The starting design is a 66-residue minibinder with three helices, modelled against a DUF6799 domain-containing protein from Flavobacteriaceae.

Starting design: SMSIMEMMMMIMVEMVRAMSEEEERELYEEAERILKRNASPVETEVAMILLKRLVKELREMAEEQQ

Target: MKNILLLMLFAFLSIGSLYSQDKNKIEDANYCILLDGKVFAQVDGKIIQLEEAKELNNGTIVNPDGSYMLSNKSEARLKDGQCIGFSGKLYESQEKLNQSLLKQYKKLKR

Backbone model:
Amino acid sequence: MKNILLLMLFAFLSIGSLYSQDKNKIEDANYCILLDGKVFAQVDGKIIQLEEAKELNNGTIVNPDGSYMLSNKSEARLKDGQCIGFSGKLYESQEKLNQSLLKQYKKLKR
Amino acid sequence: SMSIMEMMMMIMVEMVRAMSEEEERELYEEAERILKRNASPVETEVAMILLKRLVKELREMAEEQQ
């Protein structure tokens, strides 16, 4: 097996993480994702497992089991693979979030 | 026009289409080796989950086009 495919797969998966470390003005560079029943968070380019409830910037509270409560007390649950940015915005996948990060980065470049 | 991400996606679909189950297993073993040397255990866990899902999606795309 040639390592070229693996390099491309890693690059594709990592593209949003590179942009998230670059500027403080990119919305949702920090986010939570539900994978296989666990919530993970990317914070400043590092990935940790969420072990306690986390309050997002809009008042939404995300629990380690993937449930979340909006500031109006509505409750919902993340789908497997779904992301919620620290702004509180939902993304249906990491790929969709990465597309958003890339788009924002392009607007910031001079 | 076609972006670099779209070109990468097309290339990855074709490479995954040509990959056997044994080659896929070897890919995951190599990926995990690299990740364990370069990332935390949690980061390795997340990356492996996402890698396997990406490969599955690329295979589904390859099958739908043919």

Binder helices 1 and 2 lie along the target's hydrophobic N-terminal helix, around L5 to F12. Helix 3 touches that helix too, and extends across target strand residues L35, F40 and I47, with salt bridges alongside. All structures and binding effects here are computed predictions, not measurements.

## Design 1

Q: Binder V42 rests on target F40, I47 and I48. For predicted binding, is V42E an upgrade or a downgrade?

A: A downgrade, so the starting design remains the current lead. No reliable pose emerges, leaving the cause uncertain.

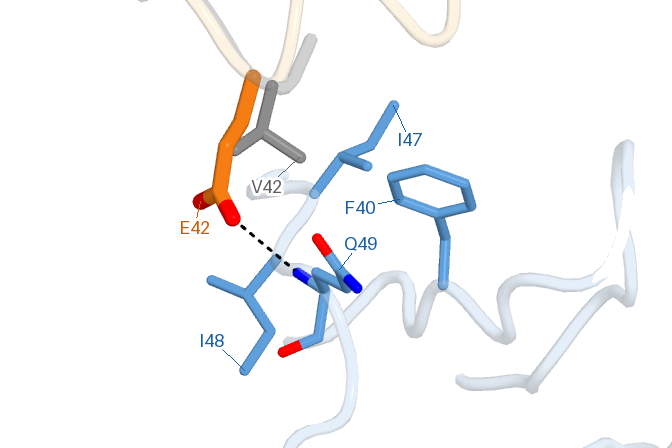
V42E beside target F40, I47, I48 and Q49, with the old side chain gray, the new one orange and target residues blue. Here and below, any dashes link polar atoms that lie close in one sampled model; only those that persist from model to model count as bonds in the text.

## Design 2

Q: Binder A31 touches target L6 and F10, while binder E43 hydrogen-bonds to the backbone of target I47. Is A31L+E43M predicted to bind worse than the current lead?

A: Yes, worse. Both positions keep their neighbors, but methionine cannot make that hydrogen bond. Two contacts disappear elsewhere, perhaps because the larger leucine disturbs the packing.

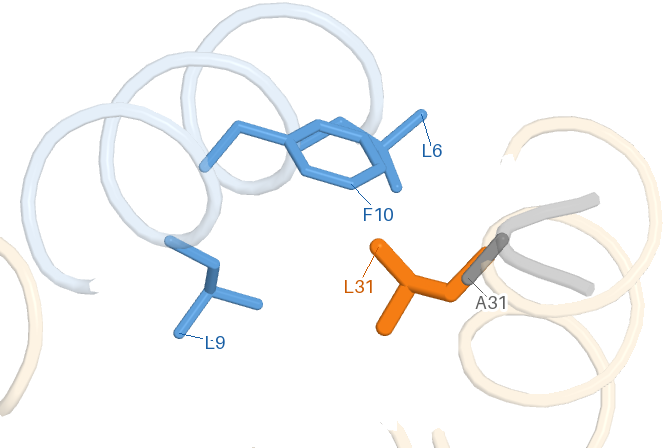
A31L beside target L6, L9 and F10.

## Design 3

Q: Binder E43 meets target I47, and binder L51 meets target L9 and L13. Which should bind more strongly, E43W+L51W or the current lead?

A: The current lead, by prediction. The variant finds no dependable pose; two bulky rings may be hard to accommodate.

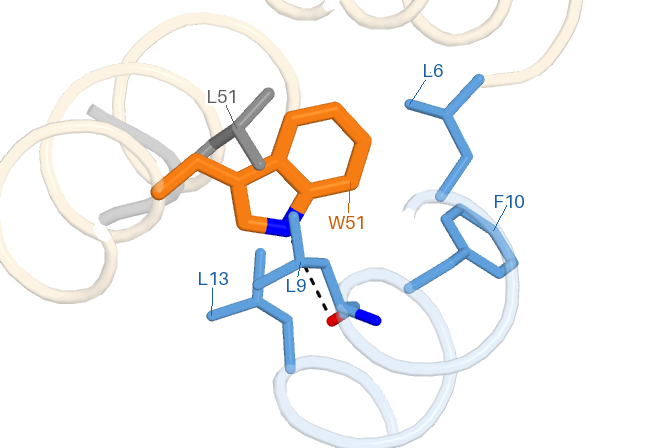
L51W beside target L6, L9, F10 and L13.

## Design 4

Q: Binder L27 lies against target L5 and L6, and binder L50 against target L13 and L35. Is L27F+L50M an upgrade or a downgrade?

A: A predicted downgrade. Both changes preserve hydrophobicity, but without a trustworthy pose, contacts cannot explain the result.

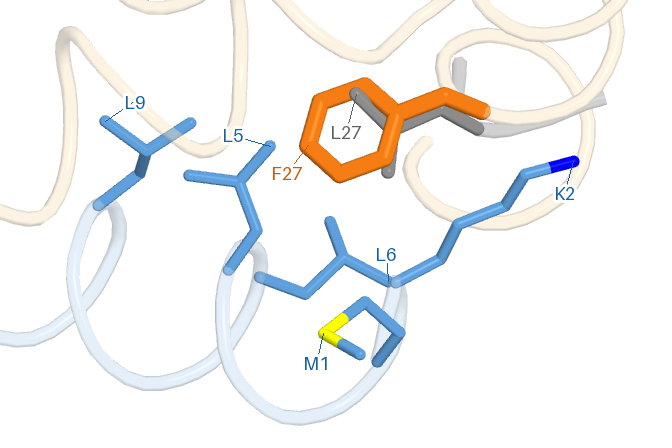
L27F beside target M1, K2, L5, L6 and L9.

## Design 5

Q: Binder A47, in helix 3, only grazes target L13. Is A47K expected to bind worse than the current lead?

A: No, it ranks better and becomes the current lead. The lysine brushes target L13, S14 and I47, binder L50 gains target Q94, and binder E43 loses its hydrogen bond. The longer side chain may help the helix settle, though such light contacts are thin evidence.

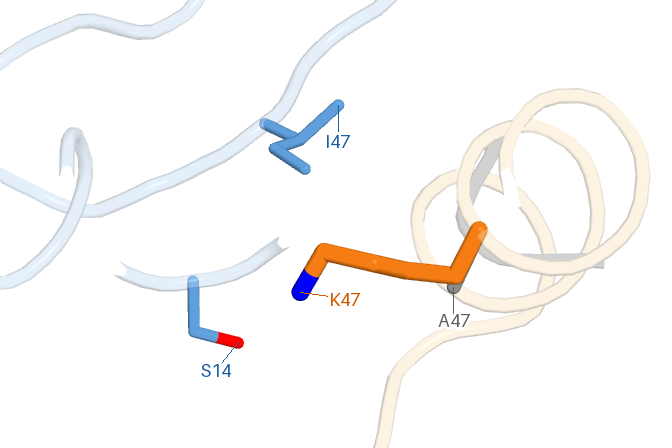
A47K beside target S14 and I47.

## Design 6

Q: Binder E26 forms a salt bridge with target K2, and binder V46 sits on target L35, F40 and I47. How does E26V+V46L rank against the current lead?

A: The current lead is predicted to bind more strongly. The salt bridge disappears and the new leucine misses target L35. These losses seem to outweigh contacts gained along helix 3.

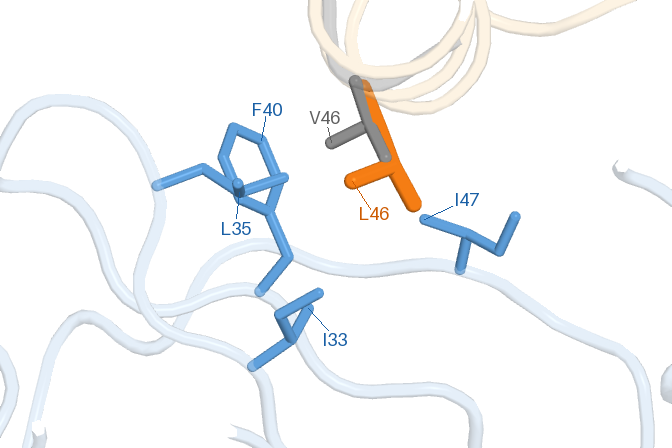
V46L beside target I33, L35, F40 and I47.

## Design 7

Q: Binder V42 touches target F40, I47 and I48, while binder E57 lies near the like-charged target E95. Is V42E+E57K an upgrade or a downgrade?

A: A predicted upgrade, and both changes carry forward. Binder E42 touches target I47 and I48, and binder K57 forms a salt bridge with target E95. Turning repulsion into attraction is the likelier benefit, since V42E alone fares worse in the starting design, but E57K is not tested separately.

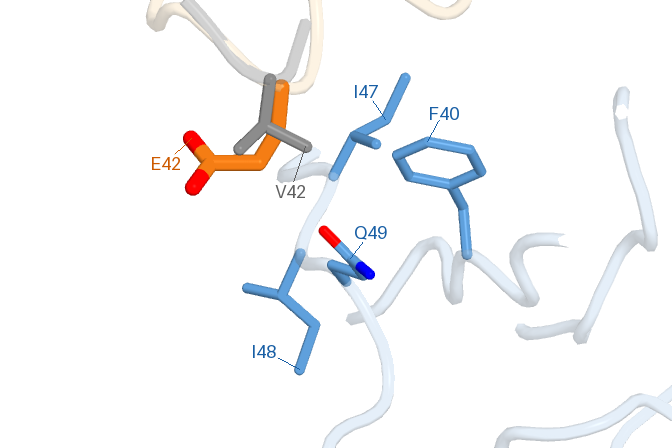
V42E beside target F40, I47, I48 and Q49.

## Design 8

Q: Binder M5 nestles among target F12, I15, N98, Q99 and L102; binder L27 touches target K2, L5, L6 and L9. Is M5E+L27F worse than the current lead?

A: Yes, predicted binding is far worse. The phenylalanine keeps leucine's partners and the glutamate pairs with target K106, but binder positions 5, 8, 9 and 12 all lose target F12. The charge probably disrupts this hydrophobic cluster.

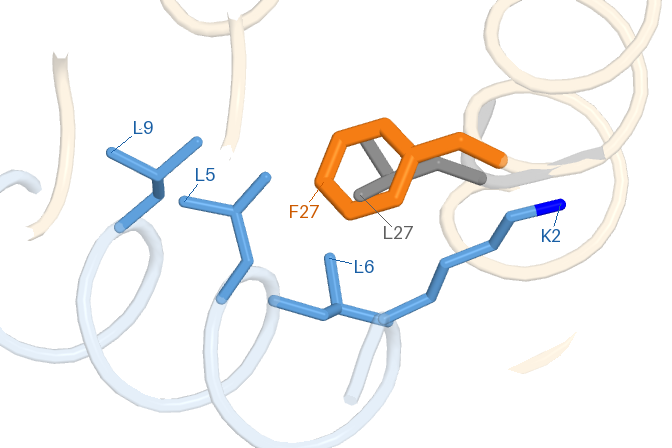
L27F beside target K2, L5, L6 and L9.

## Design 9

Q: Binder M5 spans two target helices, and binder E23 skims target K2. Which should bind more strongly, M5T+E23W or the current lead?

A: The prediction favors the current lead. Tryptophan lies against target M1 and K2, but threonine retains only target F12 and L102, and binder M19 loses target L5. Threonine may be too short to replace methionine.

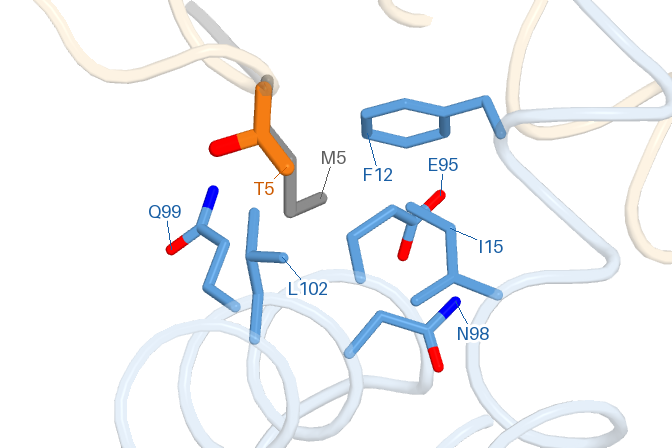
M5T beside target F12, I15, E95, N98, Q99 and L102.

## Design 10

Q: Binder M19, in a loop, touches target L5; binder L35, in helix 2, touches target F10. Is M19N+L35Y an upgrade or a downgrade?

A: A large predicted downgrade. Neither new residue holds a contact, the pose moves, and binder M5 loses several partners. The original nonpolar side chains may help keep the target helix aligned.

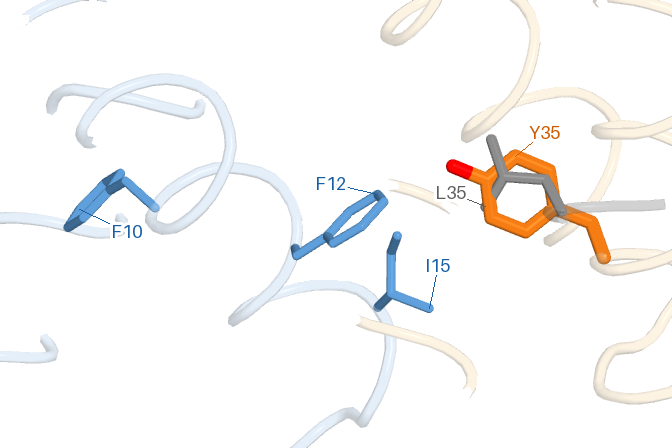
L35Y with target F10, F12 and I15.

## Design 11

Q: Binder L54, in helix 3, presses against target L9, F12 and L13. Is L54R predicted to bind worse than the current lead?

A: Yes, worse. Arginine loses target L13 and pairs with target E95, while binder K57 loses its own bridge to that residue. The change apparently sacrifices packing just to swap salt bridges.

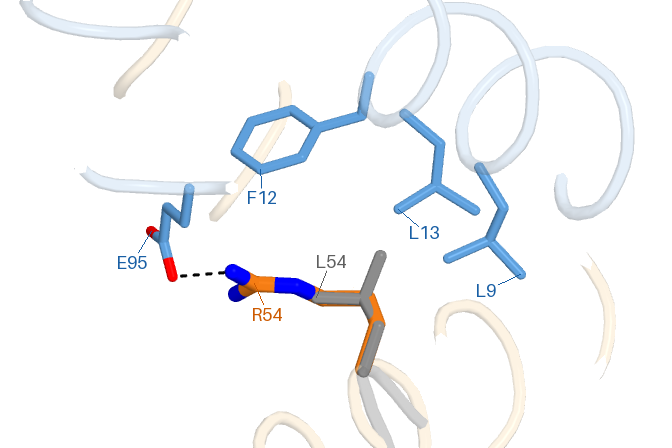
L54R beside target L9, F12, L13 and E95.

## Design 12

Q: Binder M5 sits between target F12 and L102, and binder K47 now rests on target L13. How does M5E+K47L rank against the current lead?

A: The current lead is far stronger in the model. Glutamate pairs with target K106 but keeps only target L102 of methionine's partners, and leucine scarcely reaches target L13. Again, a salt bridge seems poor compensation for lost packing.

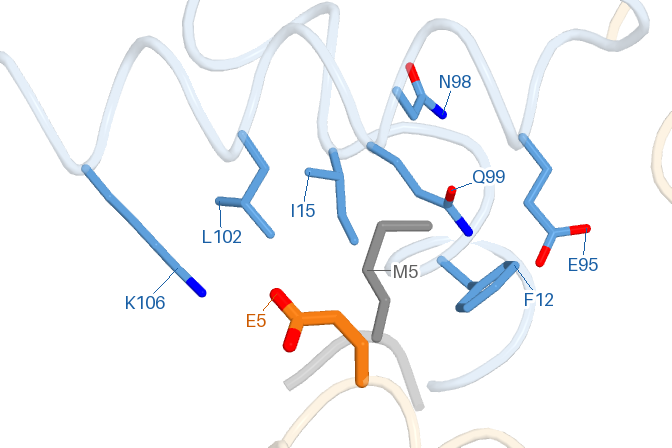
M5E with target F12, I15, L102 and K106.

## Design 13

Q: Binder E14, in helix 1, and E60, in helix 3, make no lasting target contact. Is E14Q+E60R an upgrade or a downgrade?

A: A predicted upgrade, which becomes the current lead. Neither replacement holds a target contact, so contacts do not explain the gain. Reducing the binder's negative charge might contribute.

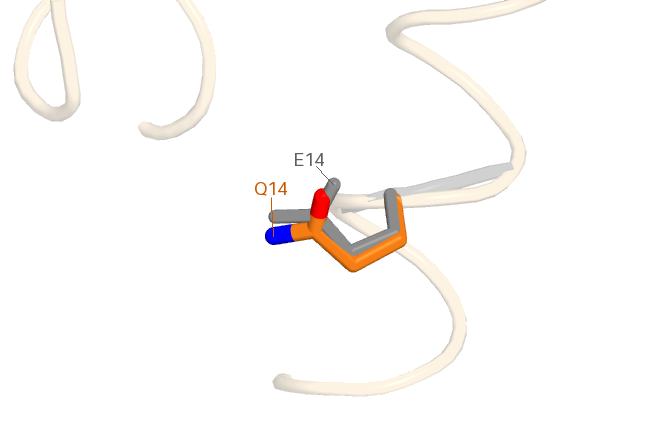
E14Q, with no target residue near enough to draw.

## Design 14

Q: Binder I4 and M5 share target L102, and the methionine also reaches target F12, I15, N98 and Q99. Is I4T+M5D worse than the current lead?

A: Yes, computed binding is far worse. Threonine loses contact and aspartate only grazes target L102. These short, polar side chains probably leave the hydrophobic patch uncovered.

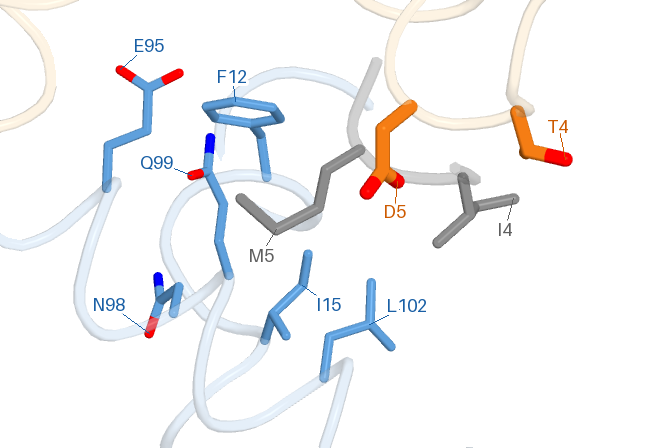
I4T+M5D with target F12, I15, N98, Q99 and L102.

## Design 15

Q: Binder M12 fits against target L5, M8, L9 and F12, while binder loop residue S40 brushes target I47. Which should bind more strongly, M12A+S40E or the current lead?

A: The current lead, by a wide predicted margin. Alanine hardly reaches the target and glutamate makes no stable contact. A gap left by methionine is the likely cause, though neither change is isolated.

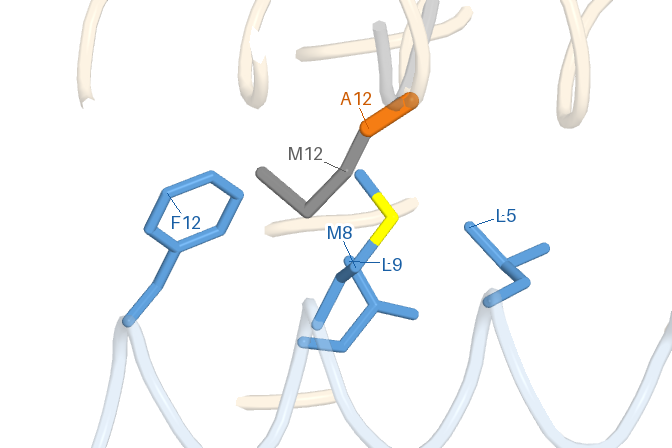
M12A beside target L5, M8, L9 and F12.

## Design 16

Q: Binder L27, in helix 2, contacts target K2, L5, L6 and L9. Is L27Y an upgrade or a downgrade?

A: A predicted downgrade. Tyrosine keeps only target L5 and L6, suggesting that its flat, polar-tipped ring fits less well than branched leucine.

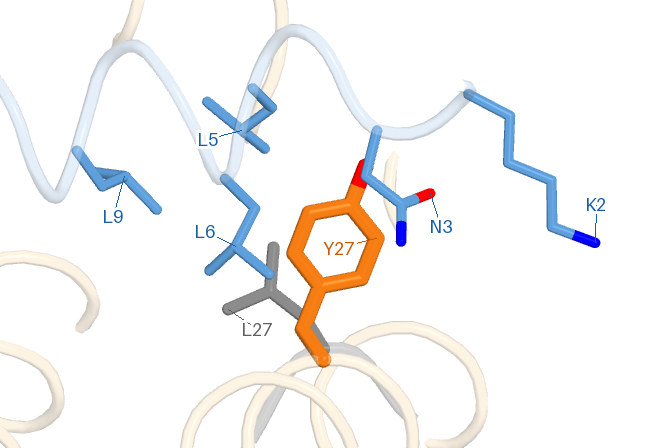
L27Y beside target K2, N3, L5, L6 and L9.

## Design 17

Q: Binder M5 covers the patch around target F12 and L102, and binder K57 pairs with target E95. Is M5E+K57F worse than the current lead?

A: Yes, predicted binding is far worse. Glutamate retains only target L102, and phenylalanine touches target E95 without a salt bridge. Both losses plausibly matter, despite some new contacts elsewhere.

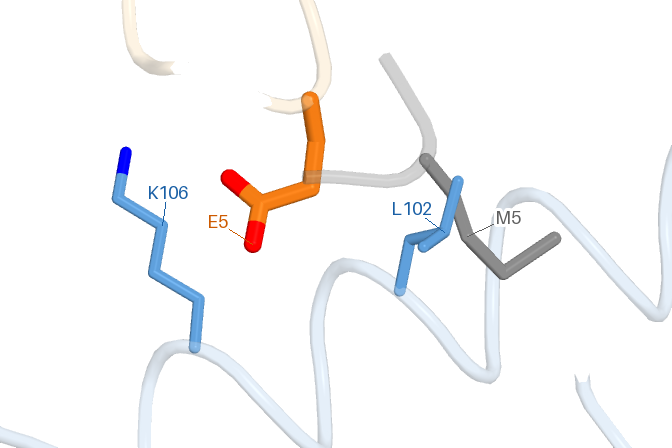
M5E near target L102 and K106, with the old binder laid onto the new pose.

## What the target wants

The best design is design 13, carrying E14Q+V42E+A47K+E57K+E60R. Its predicted binding is far better than the starting design's, and its interface is modelled with confidence.

Final design: SMSIMEMMMMIMVQMVRAMSEEEERELYEEAERILKRNASPEETEVKMILLKRLVKKLRRMAEEQQ

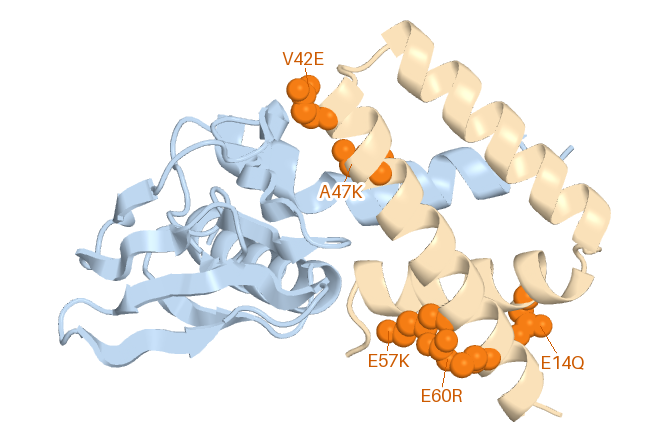
The final complex, with the target pale blue, the binder pale orange and side chains that differ from the start as orange spheres.

The predictions favor nonpolar side chains around the target's N-terminal helix: long methionines at binder positions 5, 12 and 19, and leucines at 27, 35, 51 and 54. Binder V46 and L50 extend this packing onto the target's strands. Much of the evidence comes from paired changes, so individual contributions remain uncertain.

Around that core, the predictions favor complementary charges: binder K57 with target E95, alongside the untested pairs of binder E45 with target K38 and binder R53 with target D36 and D80. Lysine is preferred at binder position 47, and E14Q+E60R helps without steady contact.

They disfavor short or acidic replacements for binder M5, shrinking binder M12, aromatic rings in place of the interface leucines, and salt bridges gained at the cost of hydrophobic packing.